# Substitutions in a minibinder against an Actinomycetota GST N-terminal domain-containing protein

The target is a GST N-terminal domain-containing protein from Actinomycetota, possibly represented here by a single domain.

Target sequence: MAESTTGNGQITLYTGEYCPYCRRVKNELERLDLGYETVNADADGRETVIQLSGQRAIPILTIGDEVLVDSTYIIRELRKRYAS

Starting minibinder, 93 residues: PSKRALARRAVILLNELMRRAQSTPYAEDITDFAEYMKEAAEHFLKTGDEKMLKTALAHFNDPDDAEARDIRRQMKEVSPEFIRVNEELFRAL

The two are predicted to dock like this:
């Protein structure tokens, strides 16, 4: 049972209600016309966010197996990878 | 000062902060947060519902969030007055 490895993979944004930093990242994903899924980080008390990133802070963004943290860094990486 | 007085002052200072930030390397980061915080404060002033403002202030003032610390530092460079009002408002809510 072998699975092919793909490049970037799926984009998932871990977000929460009334989160300024999360809105920044969401706006950038939409500006770049990128498909993404959202996960409510508070649904499990931030446990998944902590497992993925080592921190409680949101947003975090996953691209395939890669975990990105901090809205400013996330936006910079999105522009670097997906904007020409 | 009352919650409402602090919120009105925050709106004024956020408008000033956004204008002054345009000449700094932090303009985009500051403007994004300042517009959100202004929206939250205006919602509270208009409706009396403080949930958006309280939650946004909790994100902004989180001591365990490195990004929040950086943004507070950047905003303090532009408007130390806003930072003082933010602290008072966060305590009041």
């Amino acid at each position: 049972m072998a699975e092919s490895t793909t490049g970037n993979g799926q984009i998932t944004l871990y977000t929460g209600e009334y989160c300024p930093y999360c809105r920044r990242v969401k706006n950038e994903l939409e500006r770049l016309d990128l498909g993404y899924e959202t996960v409510n980080a508070d649904a499990d008390g931030r446990e998944t966010v902590i497992q993925l990133s080592g921190q409680r802070a949101i947003p975090i963004l996953t691209i395939g197996d890669e975990v990105l943290v901090d809205s400013t860094y996330i936006i910079r990486e999105l522009r670097k990878r997906y904007a020409s | 000062p009352s919650k409402r007085a602090l919120a009105r002052r925050a709106v004024i200072l956020l408008n000033e902060l956004m204008r002054r930030a345009q000449s700094t390397p932090y303009a985009e980061d500051i403007t994004d947060f300042a517009e959100y915080m202004k929206e939250a404060a205006e919602h509270f002033l208009k409706t009396g519902d403080e949930k958006m403002l309280k939650t946004a202030l909790a994100h902004f003032n989180d001591p365990d969030d490195a990004e929040a610390r950086d943004i507070r530092r950047q905003m303090k460079e532009v408007s130390p007055e806003f930072i003082r009002v933010n602290e008072e408002l966060f305590r009041a809510l």

The target's site comprises a largely nonpolar stretch running from loop into helix (Tyr18, Cys19, Pro20, Tyr21), charged residues including Glu17, Arg23, Arg24, Asp70 and Arg79, and neighbors such as Ala57, Ile58, Ser71 and Thr72. The binder faces it with helices 2, 3 and 4.

All structures and effects on binding are computed, not measured, and reflect how a structure prediction model scores the interface. Each candidate is made from the running best binder, initially the starting design, and compared with it.

## 1. Tyr36Ser and Ala68Leu

Tyr36Ser in helix 2, with Ala68Leu in helix 4, is computed to be strongly unfavorable. Originally, Tyr36 lies against target Tyr18, Cys19, Pro20 and Arg23 and hydrogen-bonds to the Cys19 backbone, while Ala68 meets target Tyr21. The candidate cannot be placed reliably. Serine is probably too small to replace the ring, although leucine may also contribute.

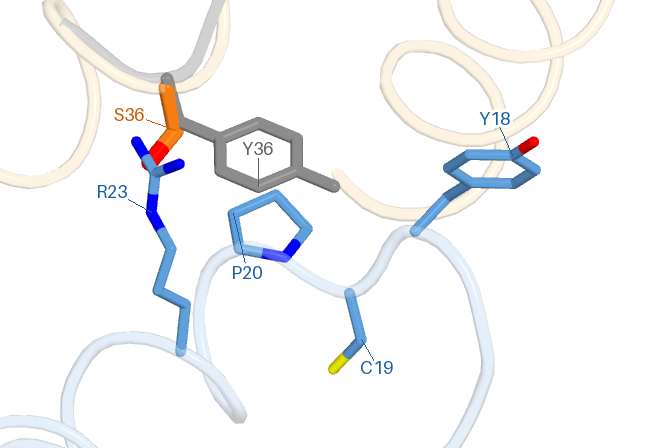
Tyr36Ser is overlaid on the earlier pose, with the old side chain gray, the new one orange, and target Tyr18, Cys19, Pro20 and Arg23 blue. Dashes in these pictures mark polar contacts in a single prediction; only those that persist from model to model count as bonds in the text.

## 2. Lys51Tyr and Glu67Tyr

Together, Lys51Tyr (helix 3) and Glu67Tyr (helix 4) are predicted to destabilize the complex greatly. Beforehand, Lys51 rests on target Tyr18, and Glu67 forms a salt bridge with target Arg24 and hydrogen bonds with Ser71 and Thr72. The new binding geometry is uncertain. A bulky, neutral ring may disrupt the glutamate's polar network, but neither substitution is isolated.

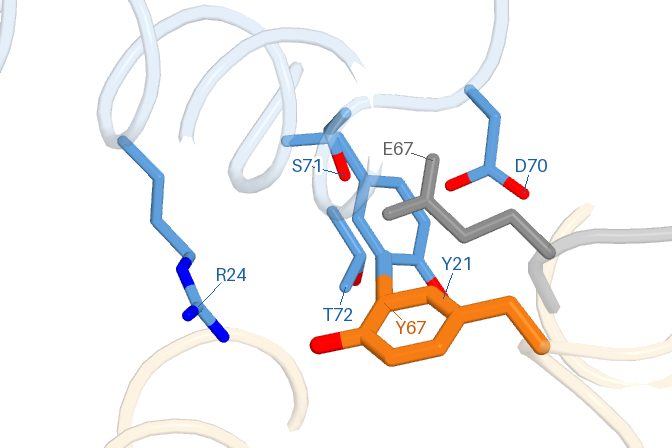
Glu67Tyr is shown with target Tyr21, Arg24, Asp70, Ser71 and Thr72.

## 3. His59Glu

The His59Glu candidate, altered in helix 3, is expected to be a weaker binder. Histidine nestles against target Cys19, Pro20 and Ile58, whereas glutamate only grazes the stretch from Tyr18 to Tyr21. A carboxylate, which is costly to remove from water, probably suits this nonpolar patch less well than a ring.

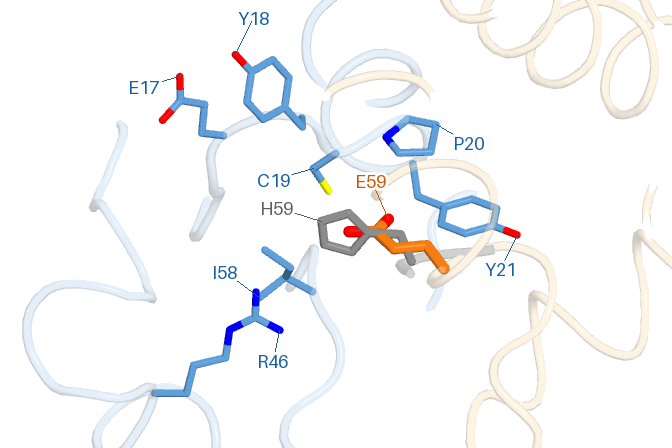
His59Glu appears among target residues including Cys19, Pro20 and Ile58.

## 4. Ala56Val

Ala56Val in helix 3 is computed to be roughly neutral and is not retained. Alanine lightly brushes target Tyr18 and Pro20. Valine makes fuller contact with Tyr18, and binder His59 gains a hydrogen bond to the target Glu17 backbone, yet these additions bring no evident benefit.

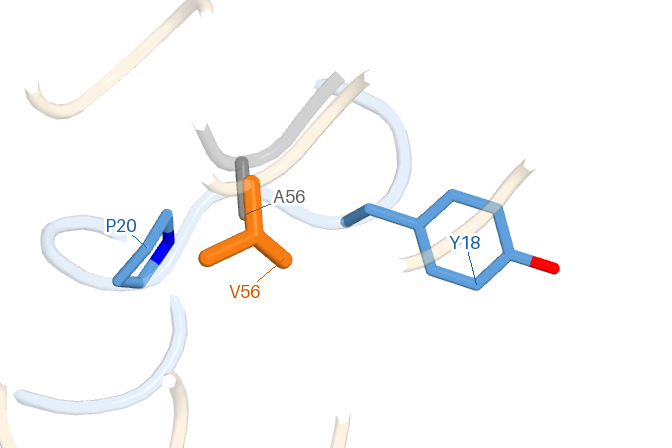
Ala56Val is shown beside target Tyr18 and Pro20.

## 5. Asp70Arg

Asp70Arg in binder helix 4 is predicted to stabilize the complex, and this candidate becomes the running best. The aspartate has no persistent target contact, whereas arginine forms a salt bridge with the target's own Asp70. Pairing opposite charges plausibly outweighs the loss of the hydrogen bond from binder Glu67 to the target Thr72 backbone.

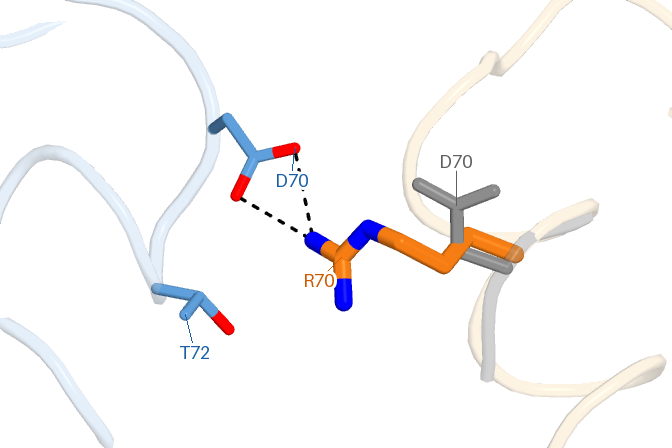
Binder Asp70Arg is shown with target Asp70 and Thr72.

## 6. Tyr36Trp

Tyr36Trp in helix 2 is far inferior by the score. In the running best, tyrosine contacts target Tyr18, Cys19, Pro20 and Arg23 and hydrogen-bonds to the Tyr18 backbone. Tryptophan keeps only the Pro20 and Arg23 contacts. Aromatic character alone thus seems insufficient, as the larger indole differs in shape and lacks the hydroxyl.

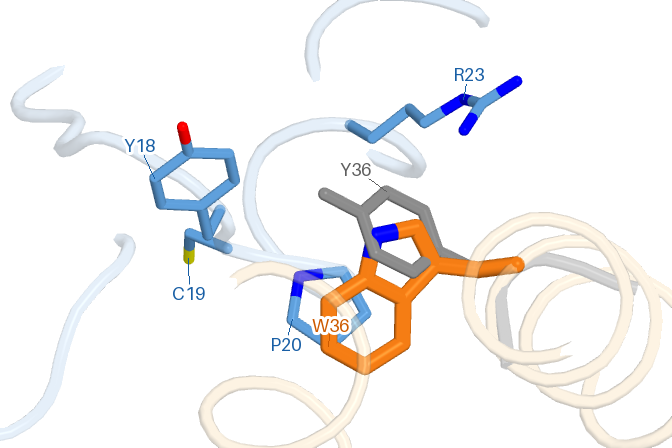
Tyr36Trp is drawn with target Tyr18, Cys19, Pro20 and Arg23.

## 7. Asp29Glu and Tyr36Trp

Combining Asp29Glu with Tyr36Trp, both in helix 2, is computed to be highly unfavorable. Glutamate preserves the aspartate's hydrogen bond to target Thr72 but loses its packing and its salt bridge with target Arg24. Tryptophan meets only target Tyr18 and Pro20, again without the backbone hydrogen bond. Candidate 6 suggests that Tyr36Trp could account for the decline by itself.

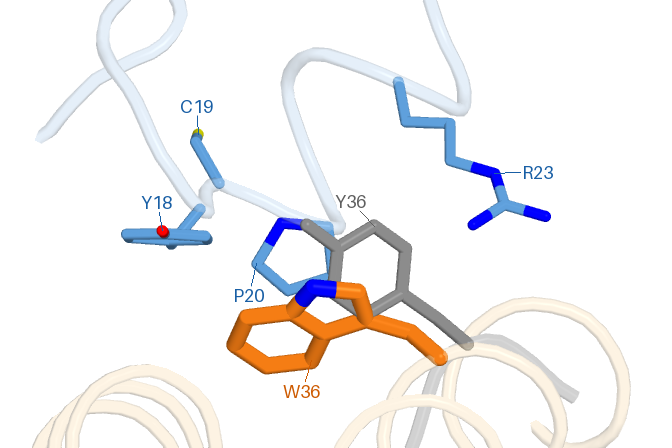
This candidate's Tyr36Trp appears with target Tyr18, Cys19, Pro20 and Arg23.

## 8. Asp32Leu and Glu39Met

With Asp32Leu and Glu39Met in helix 2, the design is expected to be a much weaker binder. Asp32 and Glu39 form salt bridges with target Arg24 and Arg23, respectively, and the candidate has no dependable docked arrangement. Nonpolar replacements presumably leave these arginines without their charge partners, although the two effects cannot be separated.

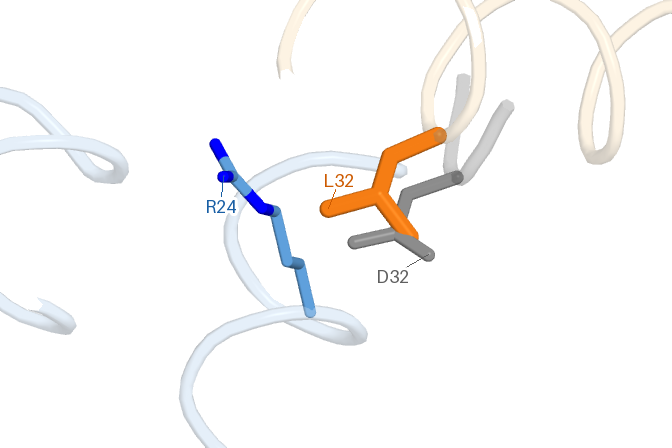
Asp32Leu is shown beside target Arg24.

## 9. Tyr36Glu and Ala68Ile

Tyr36Glu (helix 2) and Ala68Ile (helix 4) are jointly predicted to destabilize the complex severely. The ring that spans target Tyr18, Cys19, Pro20 and Arg23 is removed, and an alanine that skims target Tyr21 is enlarged. New contacts cannot be assigned with confidence. Loss of the tyrosine is the likelier cause given candidate 6, but crowding by isoleucine remains possible.

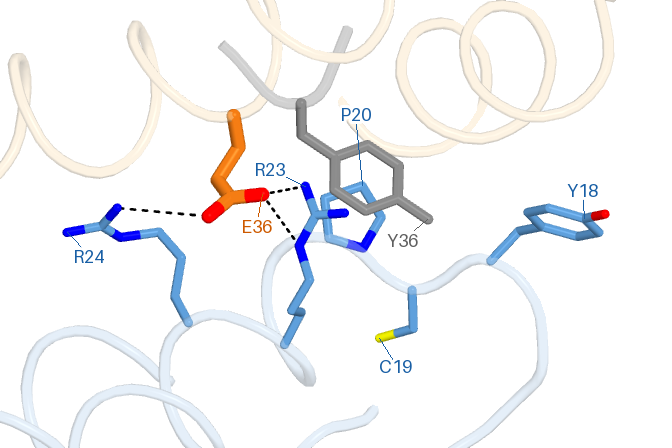
Tyr36Glu is drawn with target Tyr18, Cys19, Pro20, Arg23 and Arg24.

## 10. Glu67Tyr and Arg70Tyr

The helix 4 pair Glu67Tyr and Arg70Tyr is markedly inferior by the score. It removes the glutamate that hydrogen-bonds to target Ser71 and the arginine that pairs with target Asp70, and no trustworthy binding mode emerges. Two tyrosines probably cannot reproduce these polar interactions.

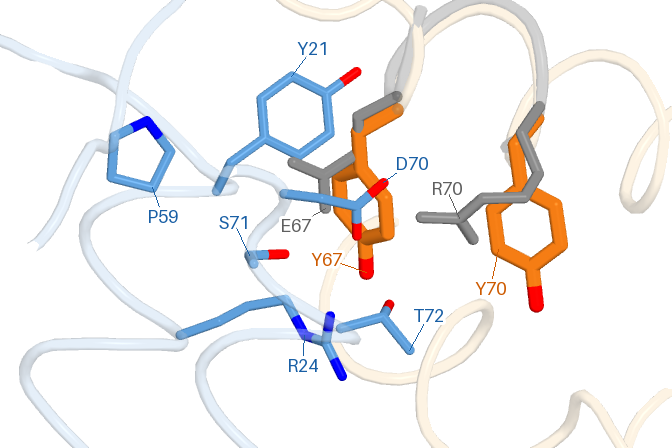
Glu67Tyr and Arg70Tyr are overlaid on the earlier pose near target Tyr21, Asp70 and Ser71.

## 11. His43Tyr and Thr55Ser

His43Tyr (helix 2) with Thr55Ser (helix 3) is about equivalent by the score, and neither is kept. Binder position 43 has no lasting target contact in either form. Serine, like threonine, lies against target Tyr18, and it adds a hydrogen bond to that residue's backbone. Binder Tyr36 loses its packing there, so gain and loss may cancel.

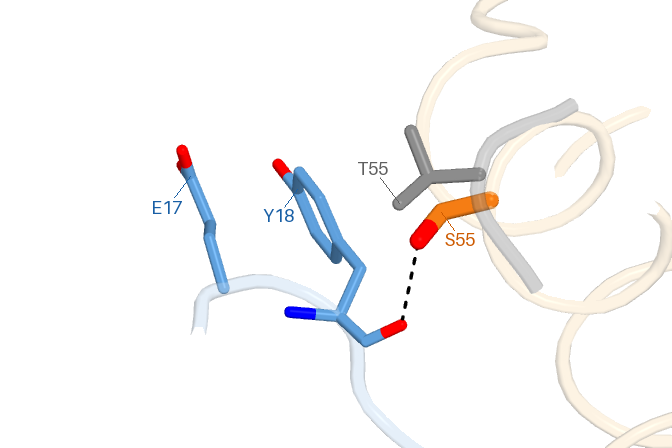
Thr55Ser is shown with target Glu17 and Tyr18.

## 12. Phe60Leu and Glu67Val

Introducing Phe60Leu in helix 3 and Glu67Val in helix 4 is computed to be very unfavorable. Beforehand, Phe60 only glances off target Tyr21, while Glu67 engages target Tyr21, Asp70 and Ser71. The candidate's placement is unresolved. Valine's side chain cannot hydrogen-bond to Ser71, which may matter most, although Glu67Val is not tested alone.

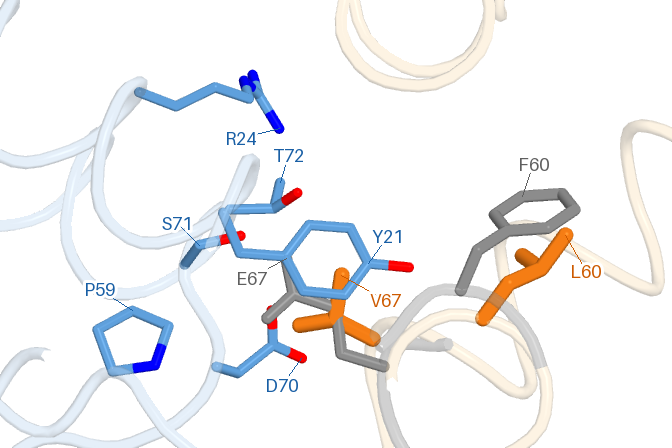
Glu67Val and Phe60Leu appear with target residues including Tyr21, Asp70 and Ser71.

## 13. Asp29Pro and Asp65Ser

The candidate carrying Asp29Pro (helix 2) and Asp65Ser (a loop) is expected to be a stronger binder and becomes the running best. Proline gives up the salt bridge with target Arg24 and the hydrogen bond to Thr72, and serine has less contact with target Ala57 than aspartate does. Meanwhile, binder Ala56 settles against target Pro20. A subtle repositioning may help, but the contacts do not clearly explain the gain.

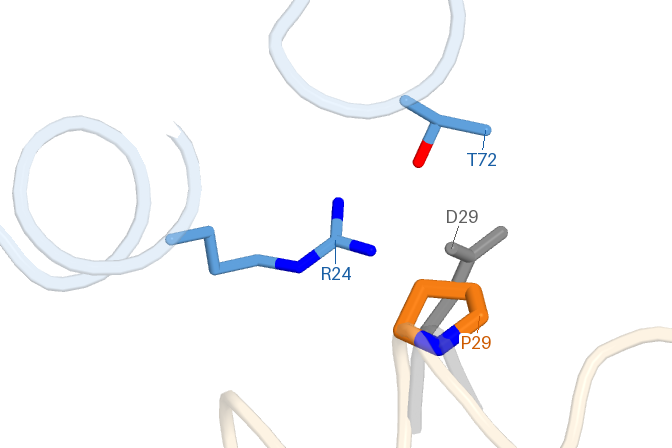
Asp29Pro is drawn beside target Arg24 and Thr72.

## 14. Asp32Pro and Arg70Ala

Asp32Pro in helix 2, together with Arg70Ala in helix 4, is predicted to destabilize the complex substantially. Proline still touches target Arg24 but forms no salt bridge, and alanine loses the pairing with target Asp70. Added contacts, from binder Glu67 to target Thr72 and from binder Ile71 to target Tyr21, do not compensate. The lost charge pairs are a likely cause, and proline may also strain the helix.

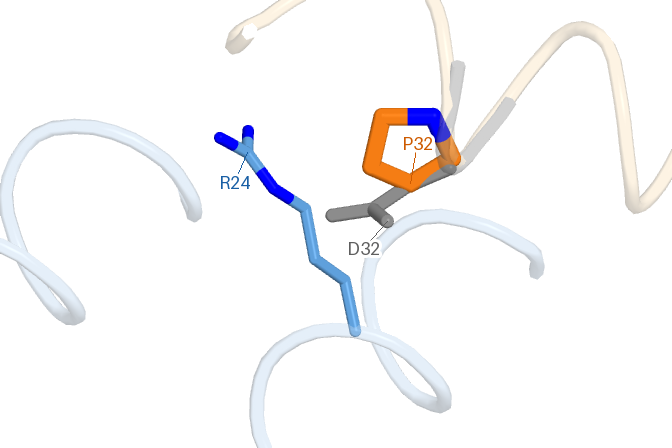
Asp32Pro is shown next to target Arg24.

## 15. Thr55Ser

On its own, Thr55Ser in helix 3 is predicted to leave stability essentially unchanged and is not adopted. Serine again preserves contact with target Tyr18 and adds a hydrogen bond to its backbone, while binder Ala56 loses its packing against target Pro20. The extra bond appears to offer no net advantage.

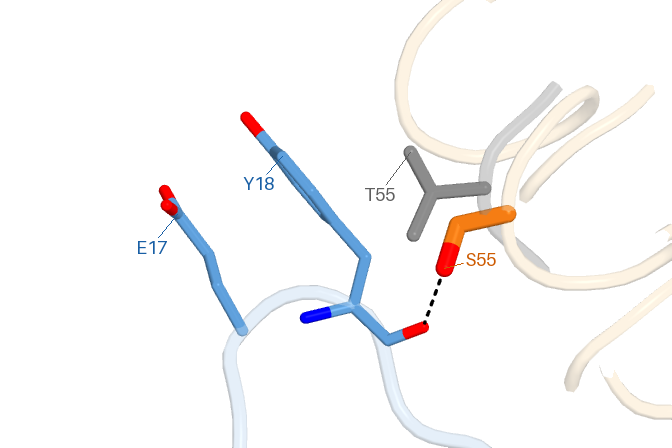
Thr55Ser appears alongside target Glu17 and Tyr18.

## 16. Phe60Trp

Phe60Trp in helix 3 is computed to be approximately neutral, so the running best stands. Either ring makes only marginal contact with target Tyr21, suggesting that extra bulk here adds little to the interface.

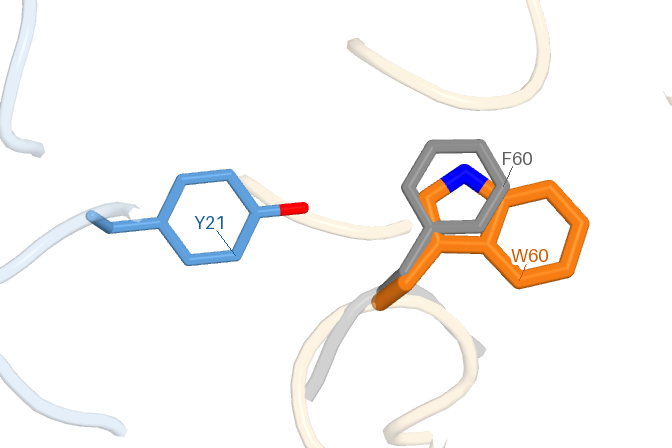
Phe60Trp is drawn with target Tyr21.

## 17. Phe33Val and Ile71Met

Phe33Val (helix 2) with Ile71Met (helix 4) is superior by the score and becomes the running best. Phenylalanine contacts target Pro20 and Tyr21, whereas valine retains only Tyr21. Methionine lies against that same ring, which isoleucine scarcely reaches, and binder His59 gains a hydrogen bond to the target Glu17 backbone. A smaller side chain and a longer, flexible one may fit better around Tyr21, but neither can be credited alone.

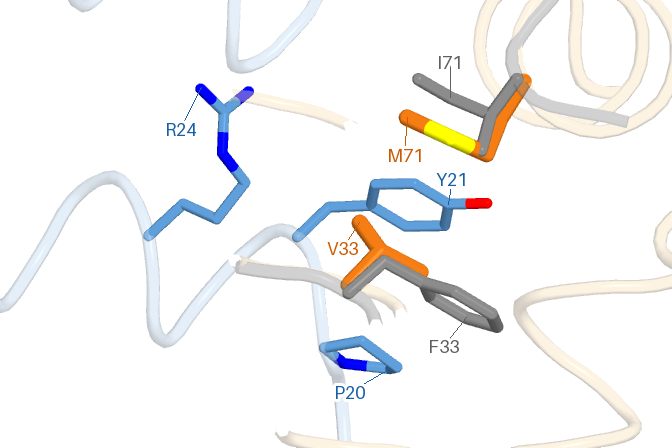
Phe33Val and Ile71Met are shown with target Pro20, Tyr21 and Arg24.

## The resulting design and the target's preferences

Candidate 17 is the best overall and is expected to be a far stronger binder than the starting design. It carries Asp29Pro, Phe33Val, Asp65Ser, Asp70Arg and Ile71Met.

Final sequence: PSKRALARRAVILLNELMRRAQSTPYAEPITDVAEYMKEAAEHFLKTGDEKMLKTALAHFNDPDSAEARRMRRQMKEVSPEFIRVNEELFRAL

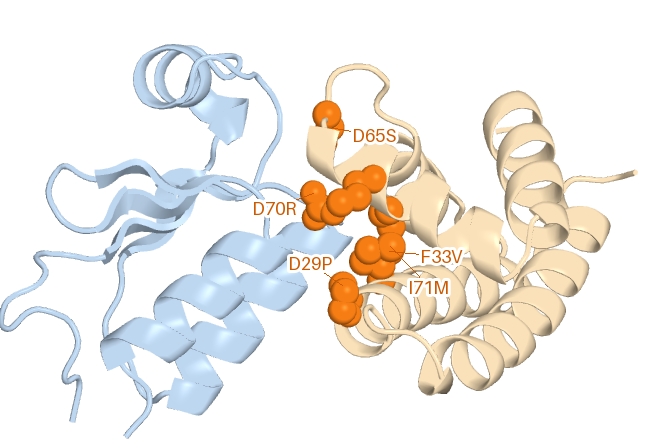
The final complex shows the target in pale blue and the binder in pale orange, with side chains that differ from the start as orange spheres.

The predictions favor a binder that closely covers the target's stretch from Tyr18 to Tyr21. Single substitutions support tyrosine at binder position 36 and histidine at 59. In the final model, binder Lys51, Met52 and Thr55 surround target Tyr18, Ala56 meets target Pro20, and the nonpolar Val33 and Met71 contact target Tyr21.

Around this patch, the predictions favor complementary charges, most directly arginine at binder position 70 opposite target Asp70. Paired substitutions support acidic residues at binder positions 32 and 39, facing target Arg24 and Arg23, and glutamate at 67, which hydrogen-bonds to target Ser71 despite the like charge of target Asp70 nearby. Binder Glu28 also pairs with target Arg79, although its contribution is untested.

The predictions disfavor replacing binder Tyr36, even with tryptophan, placing glutamate at 59, and the combinations that strip charge from 32, 39, 67 or 70. Not every salt bridge appears necessary, since that of binder Asp29 can be given up, and neither added bulk at 56 or 60 nor an extra hydrogen bond at 55 brings a computed gain.